Antibody mutations at the surface of an Oxalobacter UPF0235 protein

The starting design is an antibody Fv modelled against the strands and neighbouring loops of UPF0235 protein OFBG_01863 from Oxalobacter. All structures and binding changes here come from a computational model, not from measurement.

Target sequence: MTKEWLSRTNAGYRIAVQVSPNAKKTEIVSSDGEALRIRLQAPPVDGKANEALVQFIAKKLRTPKRNVSITHGLSAKHKLLEIGLPDIPEEELEKQLLSS

Starting design: VH: QVQLVQSGAEVKKPGASVKVSCKASGYTFTDYLMHWVRQAPGQGLEWIGYINPGDGNTYYNQKFKNRVTMTRDTSTSTAYMELSRLRSEDTAVYYCARPGKYEDSDIGGFAIWGQGTTLTVSS VL: DIQMTQSPSSLSASVGDRVTITCKASQSLGVLGTYLLNWYQQKPGKAPKLLIYAASSLQSGVPSRFSGSGSGTDFTLTISPVQAEDFATYYCQQDWSIPYTFGAGTKLELK

Folding the sequences together gives this model.
Amino acid sequence: MTKEWLSRTNAGYRIAVQVSPNAKKTEIVSSDGEALRIRLQAPPVDGKANEALVQFIAKKLRTPKRNVSITHGLSAKHKLLEIGLPDIPEEELEKQLLSS
Amino acid sequence: QVQLVQSGAEVKKPGASVKVSCKASGYTFTDYLMHWVRQAPGQGLEWIGYINPGDGNTYYNQKFKNRVTMTRDTSTSTAYMELSRLRSEDTAVYYCARPGKYEDSDIGGFAIWGQGTTLTVSS
Amino acid sequence: DIQMTQSPSSLSASVGDRVTITCKASQSLGVLGTYLLNWYQQKPGKAPKLLIYAASSLQSGVPSRFSGSGSGTDFTLTISPVQAEDFATYYCQQDWSIPYTFGAGTKLELK
């Protein structure tokens, strides 16, 4: 049941993402690996990609942006996000992230 | 060069508040989280929380949730930590600390530290 | 909260010795093929100085006599050979999840 890109934390959840900026549409393109792979319709400059990523995840989870924080940039494309939703079940979180 | 410079030592009575400043220079202030860590005399390190200077969002260690407030002023590149309802066990050195670059490297730890601000809480 | 158990609490060494310090986390610190475990050096009256990040990566400007290893929950810092300037207190720290937590420290003293 546990996905490699999703971990339970004390504050809720942490997700590992791999981002591809300059996409024509923001979307999740795969969820079966060590990272949730996301294309971003945003340029890779001055925090724009980071803002787009936070906004996209917050919208998917129907939560204020303050509950989604980038805490690590493991590389230019790989990031860790904390999700401050401790009471949502893991299956529901995954369902909300992966829904169209 | 990247530098964090903190405000000077403080002496307070129990029940008071203290506000510590941390002025950043040598980098884009809004690009990095700012963390706060304290160390009681002769003891180890304790993480207090962080602020995102870009949007002002904060996360606090639950131990301090109702007593700590972190703010920033982007025009002066300065972060602030305020601790209220002080107790003698709040006597410590308070540090601000910044993580390494997240976009260009795998640096995870606190690469840059302020010099520390000594707080003494006594009657 | 993730508890970080450091051992020993202190040790004595001579210049030229090989020393190891251990750190155990109450859960795995793994993500994306690495471990979110950091090591710091602290001298009296000074701020901590980052030595090792991501369990085994050497921070820029840190001498190669410092090395980190380990996986899962069990991590070590190795200093070989110990130099006079290495007598200090060492802390491990996890940044796997908030609240971030530190080990209690290991004081390295001159024998």

Numbering runs sequentially along each chain. Binder residues are marked VH or VL, and unmarked residues belong to the target.

VL supplies most of the starting contacts. In CDR-L1, VL Val31 rests against Arg14 and Leu80, while VL Leu32 meets Ala16, Glu34, Leu74 and His78. In CDR-L3, VL Asp95 hydrogen-bonds to His72, VL Trp96 lies across Ser7, Thr9 and Arg14, and VL Ser97 touches Thr9. VH Leu33 sits against Thr71, and VH Asp106 hydrogen-bonds to the backbone of Ser75. Each trial is compared with its parent, the best design up to that point.

Problem 1. Is VL Val31Leu a good idea or a bad idea for predicted binding?

Solution. A bad idea; predicted binding drops sharply. Valine fits against Arg14 and Leu80 on the target's strands, but the leucine variant cannot be placed with confidence. Both side chains are hydrophobic, so leucine's extra length or different branching is the likely trouble.

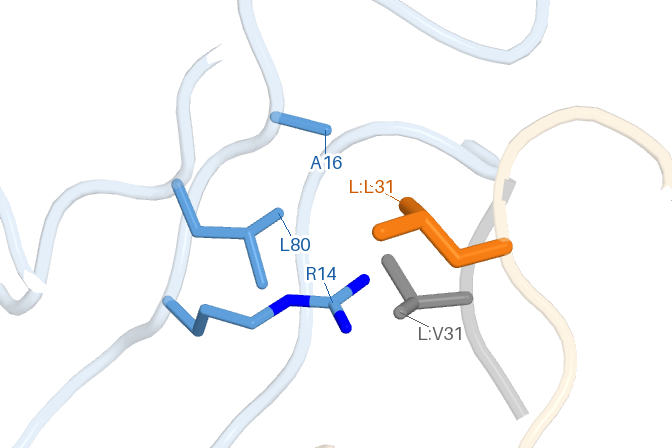
VL Val31Leu is shown with the old side chain in gray, the new one in orange, and target Arg14, Ala16 and Leu80 in blue. In every panel, a dashed line is a polar contact in that particular model; a bond that most other predictions lack is treated as absent in the text.

Problem 2. What happens to modelled binding if we go with VH Tyr102Asp?

Solution. It improves in the model, and this variant becomes the parent. The CDR-H3 tyrosine only grazes Asn50, His72, Gly73 and Lys79, and aspartate makes no lasting contact. Shedding a bulky, poorly engaged ring may help, but the contacts do not explain the gain.

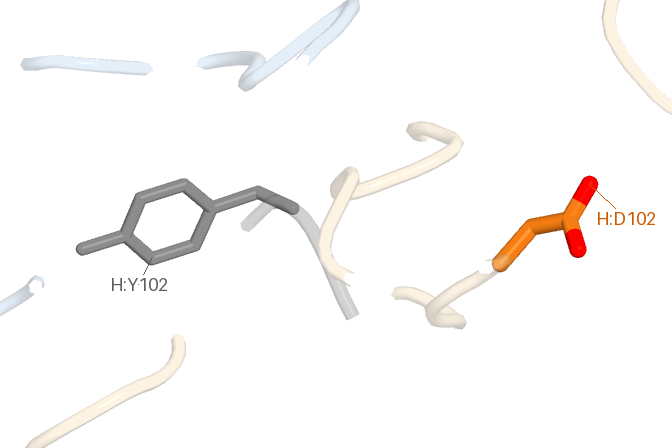
VH Tyr102Asp is shown with the old binder laid onto the new pose and no target residue near enough to draw.

Problem 3. Does VL Tyr100Pro improve predicted binding to the target?

Solution. No, it makes predicted binding far worse. The CDR-L3 tyrosine brushes Thr71 and His72, whereas the proline variant finds no reliable pose. Proline removes the aromatic ring and restricts the backbone, which may distort a loop that holds several contacts.

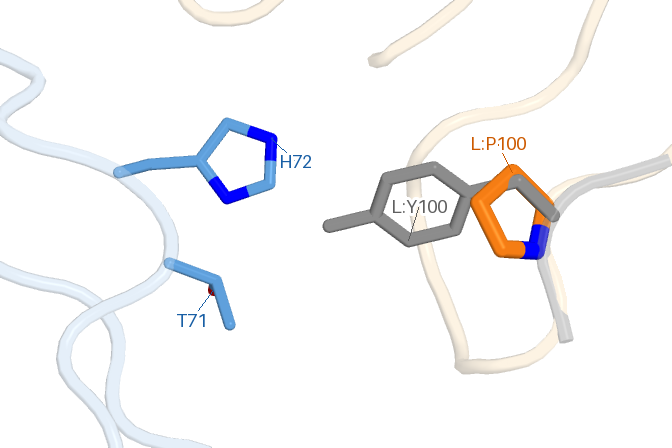
VL Tyr100Pro is laid onto the earlier design's pose, beside target Thr71 and His72.

Problem 4. If we make VH Tyr50Phe/VL Ile98Thr, do we lose predicted affinity?

Solution. No, the model says we gain it, and both mutations are carried forward. In CDR-H2, VH position 50 loses its hydroxyl and its hydrogen bond and packing with Ser69, but stays against Thr71. VL Ile98 touches Ala11 and Glu82; threonine gives up Ala11 and adds side-chain and backbone hydrogen bonds to Glu82.

Elsewhere, Leu74 trades VL Leu32 for VH Leu33 and VH Asn52, while VH Asn57 leaves Arg66 and VH Asp106 loses a backbone bond to Gly73. A hydroxyl plausibly suits the Glu82 carboxylate better than a hydrocarbon does, but neither mutation is tested alone, so neither can take the credit.

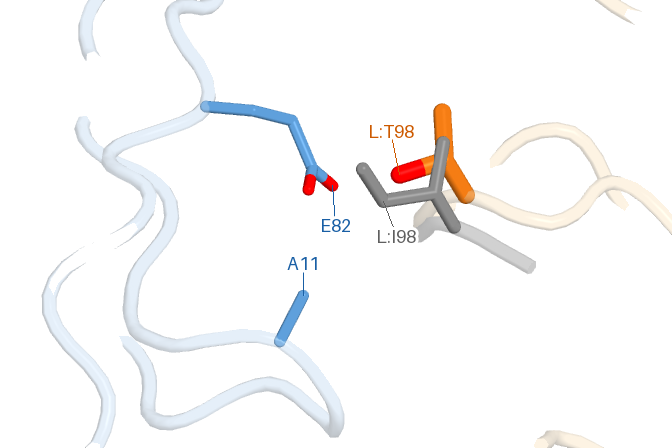
VL Ile98Thr is shown with target Ala11 and Glu82.

Problem 5. True or false: relative to the parent, VL Trp96Tyr is predicted to favor binding.

Solution. False; it is predicted to disfavor binding strongly. Tryptophan spans Ser7, Thr9 and Arg14, while tyrosine packs and hydrogen-bonds only with Arg14. VL Ser97 also loses Thr9, and VL Thr98 loses its backbone bond to Glu82. Hydrogen bonds apparently cannot replace the broad double ring.

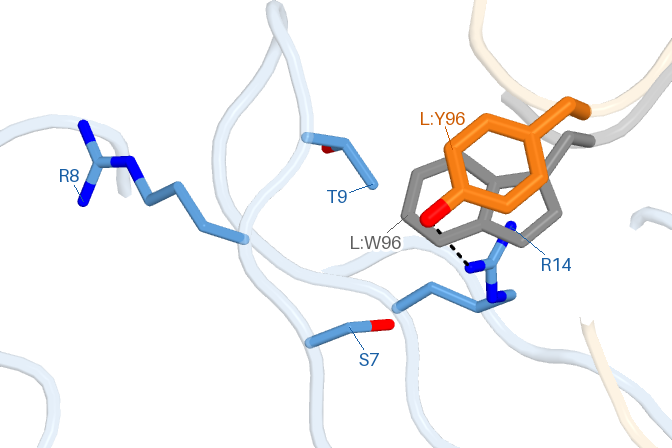
VL Trp96Tyr is shown with target Ser7, Arg8, Thr9 and Arg14.

Problem 6. Does the VL Trp96Arg variant weaken or strengthen the modelled association with the target?

Solution. It greatly weakens the modelled association. The ring's packing gives way to a positive charge close to Arg14, and the two probably repel. The pose shifts: VH picks up Ser69, Arg66 and Ala11 but loses packing on Leu74, and VL Val31 leaves Arg14.

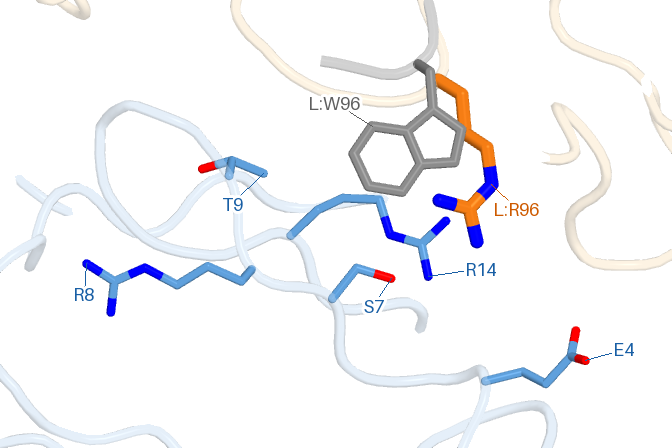
VL Trp96Arg is shown with target Glu4, Ser7, Arg8, Thr9 and Arg14.

Problem 7. Is VL Ser97Ile a good idea or a bad idea for computed binding?

Solution. A bad idea; computed binding falls steeply. Serine sits against Thr9 in a target loop, and with isoleucine the model settles on no convincing arrangement. The space may be too tight for a larger side chain.

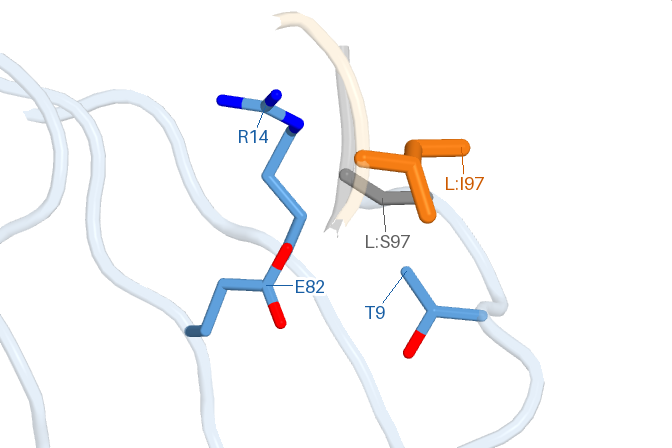
VL Ser97Ile is shown with target Thr9, Arg14 and Glu82.

Problem 8. What happens to predicted binding if we go with VH Leu33Thr?

Solution. Predicted binding gets weaker. This CDR-H1 leucine bridges Thr71 and Leu74. Threonine keeps only Leu74, which in turn loses VH Asn52. The shorter, more polar side chain seems to cover this patch less well.

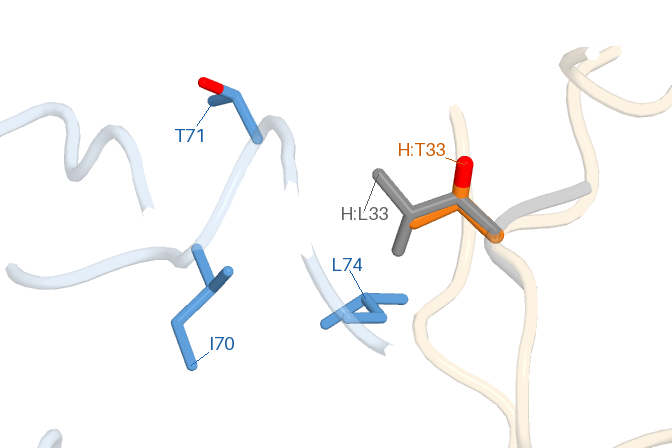
VH Leu33Thr is shown with target Ile70, Thr71 and Leu74.

Problem 9. Does VL Tyr100His improve modelled binding?

Solution. No, it makes modelled binding worse. Tyrosine's light touch on Thr71 and His72 is replaced by no stable contact. Histidine's smaller, more polar ring may be a poorer packing partner for this strand.

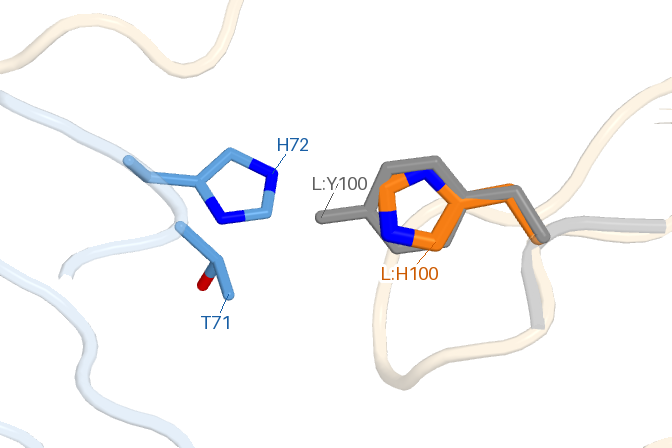
VL Tyr100His is shown with target Thr71 and His72.

Problem 10. If we make VL Tyr100Phe, do we lose computed affinity?

Solution. No, computed affinity rises, and this variant becomes the parent. Where tyrosine only skims Thr71 and His72, phenylalanine packs against His72. The two differ by a hydroxyl, so removing it probably lets the ring settle onto the target histidine.

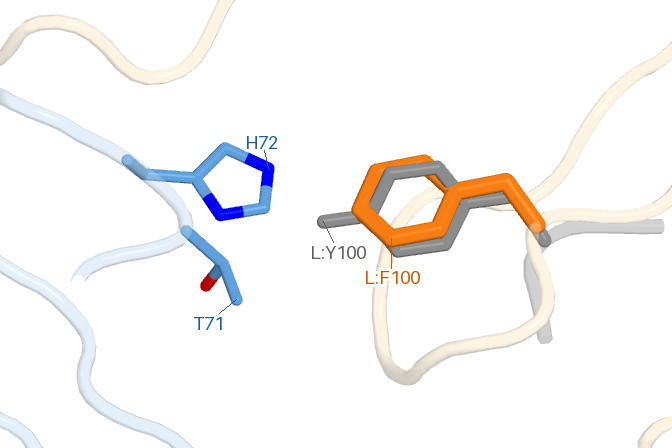
VL Tyr100Phe is shown with target Thr71 and His72.

Problem 11. True or false: relative to the parent, VL Val31Glu is expected to favor binding.

Solution. False; it is expected to disfavor binding. Glutamate might seem a natural partner for Arg14, but it hydrogen-bonds to Ser7 and gives up valine's packing with Arg14 and Leu80. Next door, VL Leu32 loses Ala16, Glu34 and His78. An added backbone bond from VL Trp96 to Arg14 apparently cannot compensate.

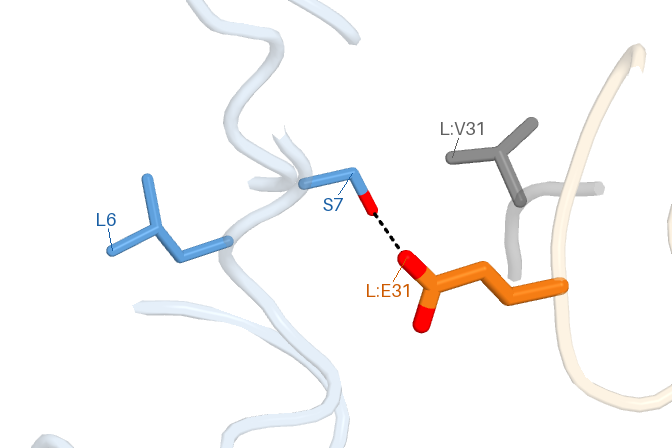
VL Val31Glu is shown with target Leu6 and Ser7, the old binder laid onto the new pose.

Problem 12. With VL Phe100 now in the parent, does VL Trp96Tyr weaken or strengthen the predicted association?

Solution. It again weakens the predicted association by a wide margin. Tyrosine packs and hydrogen-bonds with Arg14 but misses Ser7 and Thr9. VL Phe100 loses His72 and VL Leu32 loses His78, although VH gains contacts with Ser69, His72 and Gly73. The same result in two parents suggests that tryptophan's coverage matters in itself.

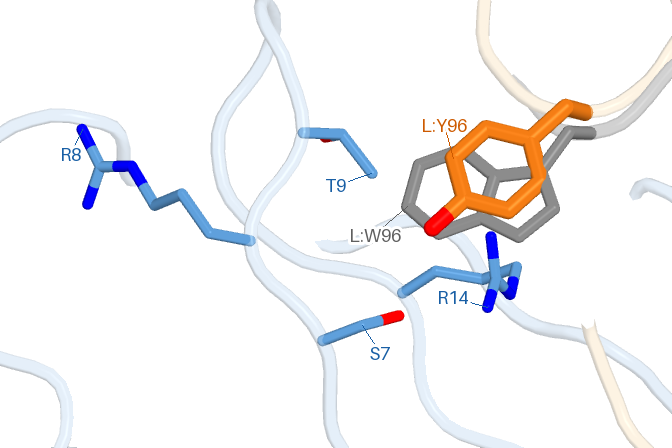
VL Trp96Tyr is shown with target Ser7, Arg8, Thr9 and Arg14.

Problem 13. Is VL Ser97His a good idea or a bad idea for modelled binding?

Solution. A bad idea; modelled binding drops a long way. Replacing the serine beside Thr9 leaves the pose uncertain. Histidine is polar and isoleucine is not, so size looks like their shared problem.

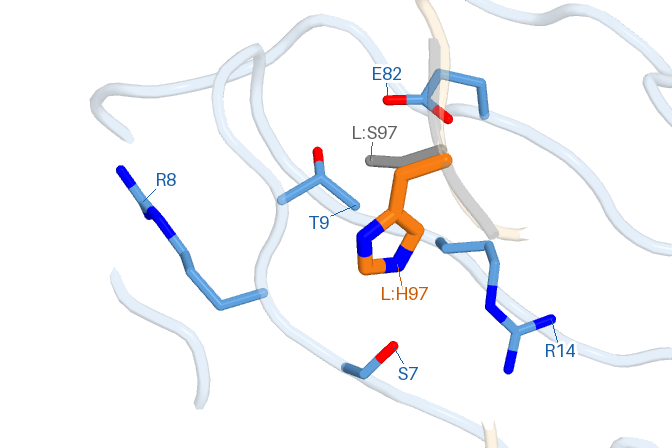
VL Ser97His is shown with target Ser7, Arg8, Thr9, Arg14 and Glu82.

Problem 14. What happens to computed binding if we go with VL Trp96Leu?

Solution. Computed binding gets much weaker. Leucine keeps Arg14 but reaches neither Ser7 nor Thr9. VL Val31 loses Arg14, while VL Leu36 gains His72. Hydrophobic character seems insufficient without tryptophan's wide, flat surface.

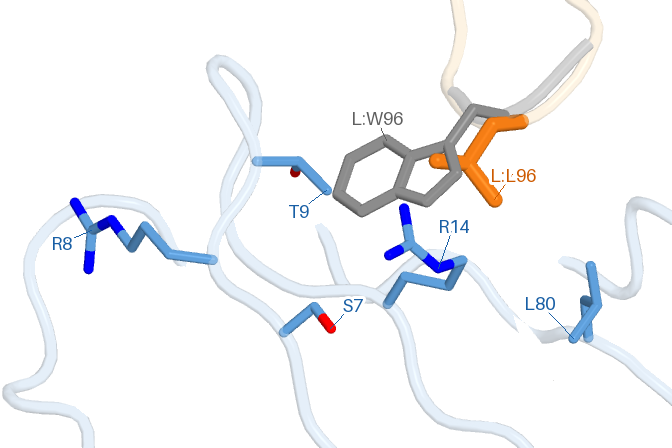
VL Trp96Leu is shown with target Ser7, Arg8, Thr9, Arg14 and Leu80.

Problem 15. Does VH Asp104Ser improve predicted binding?

Solution. No, the prediction is roughly neutral, and the parent is kept. Either residue at this CDR-H3 position hydrogen-bonds to His78 through its backbone, which probably explains why the side-chain swap matters so little.

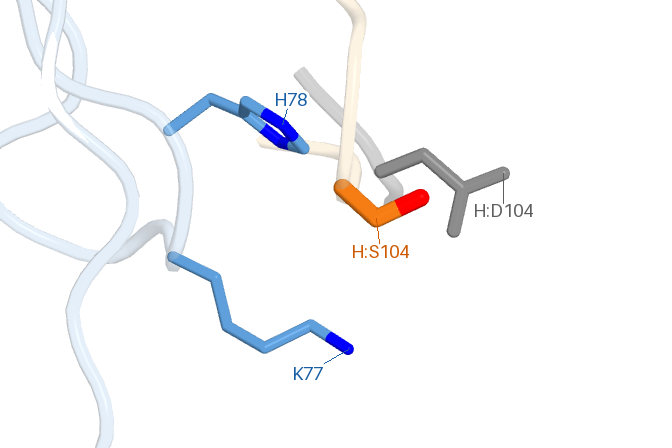
VH Asp104Ser is shown with target Lys77 and His78.

Problem 16. If we make VL Gly33Ala, do we lose predicted affinity?

Solution. Yes, predicted affinity falls. Glycine hardly reaches Glu34, and alanine holds no contact of its own. Its neighbours change more: VL Val31 loses Arg14 and Leu80, and VL Leu32 exchanges Ala16 for Glu4. CDR-L1 may need glycine's backbone freedom to position them.

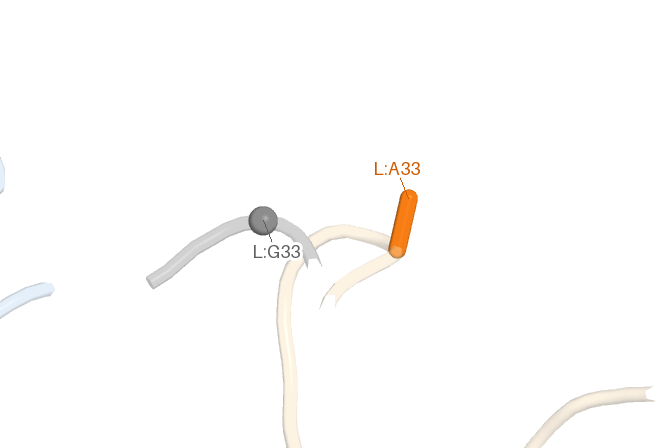
VL Gly33Ala is shown with the old binder laid onto the new pose and no target residue near enough to draw.

Problem 17. True or false: relative to the parent, VL Ser97Arg would favor binding in the model.

Solution. False; it heavily disfavors binding in the model. Serine fits against Thr9, whereas arginine yields no trustworthy placement. Bulk is again the simplest explanation, perhaps compounded by the target's nearby arginines.

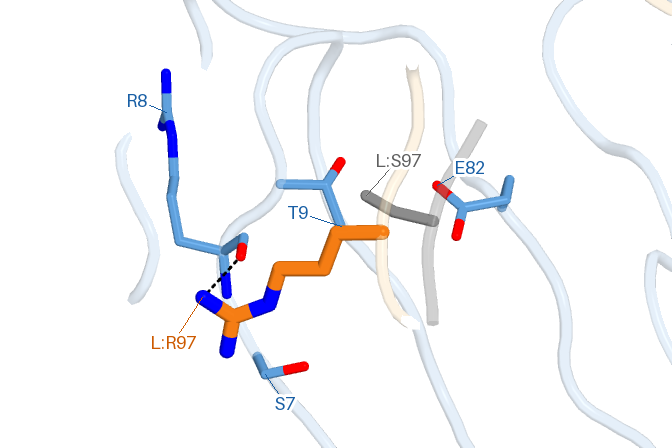
VL Ser97Arg is shown with target Ser7, Arg8, Thr9 and Glu82.

Problem 18. Does the VL Trp96Gln/VL Phe100Gln variant weaken or strengthen the computed association?

Solution. It weakens the computed association. VL Gln96 offers a backbone bond to Arg14 in place of tryptophan's packing, and VL Gln100 lets go of His72. VL Asp95 also loses its backbone bond to His72. CDR-L1 gains a bond to Asn10 but loses Glu34, and VH Asp31 approaches the like-charged Asp46. Losing two aromatic surfaces is a plausible cause, though their shares cannot be separated.

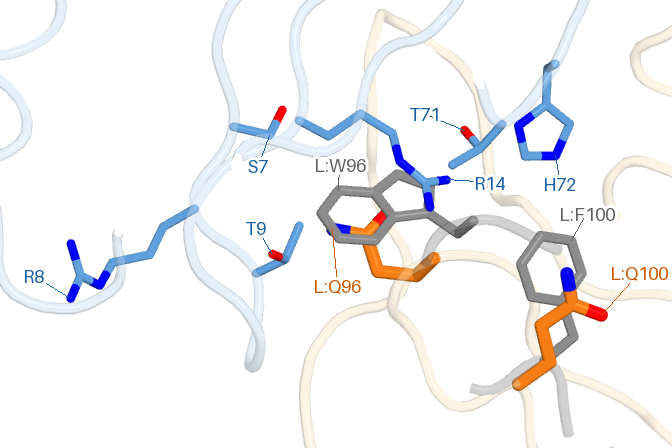
VL Trp96Gln/VL Phe100Gln is shown with target Ser7, Arg8, Thr9, Arg14, Thr71 and His72.

The best design overall comes from trial 10 and carries VH Tyr50Phe/VH Tyr102Asp/VL Ile98Thr/VL Tyr100Phe. It is predicted to bind far better than the start, with moderate confidence in the modelled interface.

Final design: VH: QVQLVQSGAEVKKPGASVKVSCKASGYTFTDYLMHWVRQAPGQGLEWIGFINPGDGNTYYNQKFKNRVTMTRDTSTSTAYMELSRLRSEDTAVYYCARPGKDEDSDIGGFAIWGQGTTLTVSS VL: DIQMTQSPSSLSASVGDRVTITCKASQSLGVLGTYLLNWYQQKPGKAPKLLIYAASSLQSGVPSRFSGSGSGTDFTLTISPVQAEDFATYYCQQDWSTPFTFGAGTKLELK

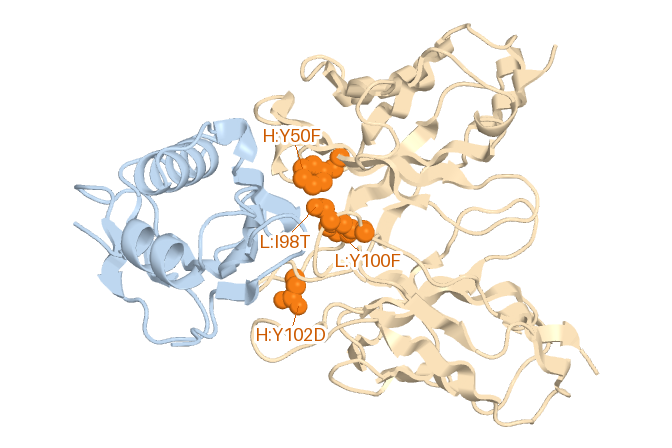
The whole final complex is shown with the target in pale blue, the binder in pale orange, and side chains that differ from the start as orange spheres.

The predictions favor an interface centred on CDR-L3: a broad tryptophan at VL 96 across Ser7, Thr9 and Arg14, a small serine at VL 97 beside Thr9, and a nonpolar phenylalanine ring at VL 100 against His72, which VL Asp95 also hydrogen-bonds. In CDR-L1 they favor a compact valine at VL 31 against Arg14 and Leu80, with glycine kept at VL 33.

On the VH side, they favor leucine at position 33 to bridge Thr71 and Leu74, and aspartate over tyrosine at 102, for unclear reasons. VH 104 accepts aspartate or serine. VH Phe50 against Thr71 and the hydrogen-bonding VL Thr98 at Glu82 are supported only as a pair.

The changes to avoid, according to the model, are longer side chains at VL 31, bulk at VL 97, smaller or positively charged replacements for VL Trp96, and proline or histidine at VL 100. At VL 31 and VL 96, a new hydrogen bond is not predicted to repay the packing it replaces.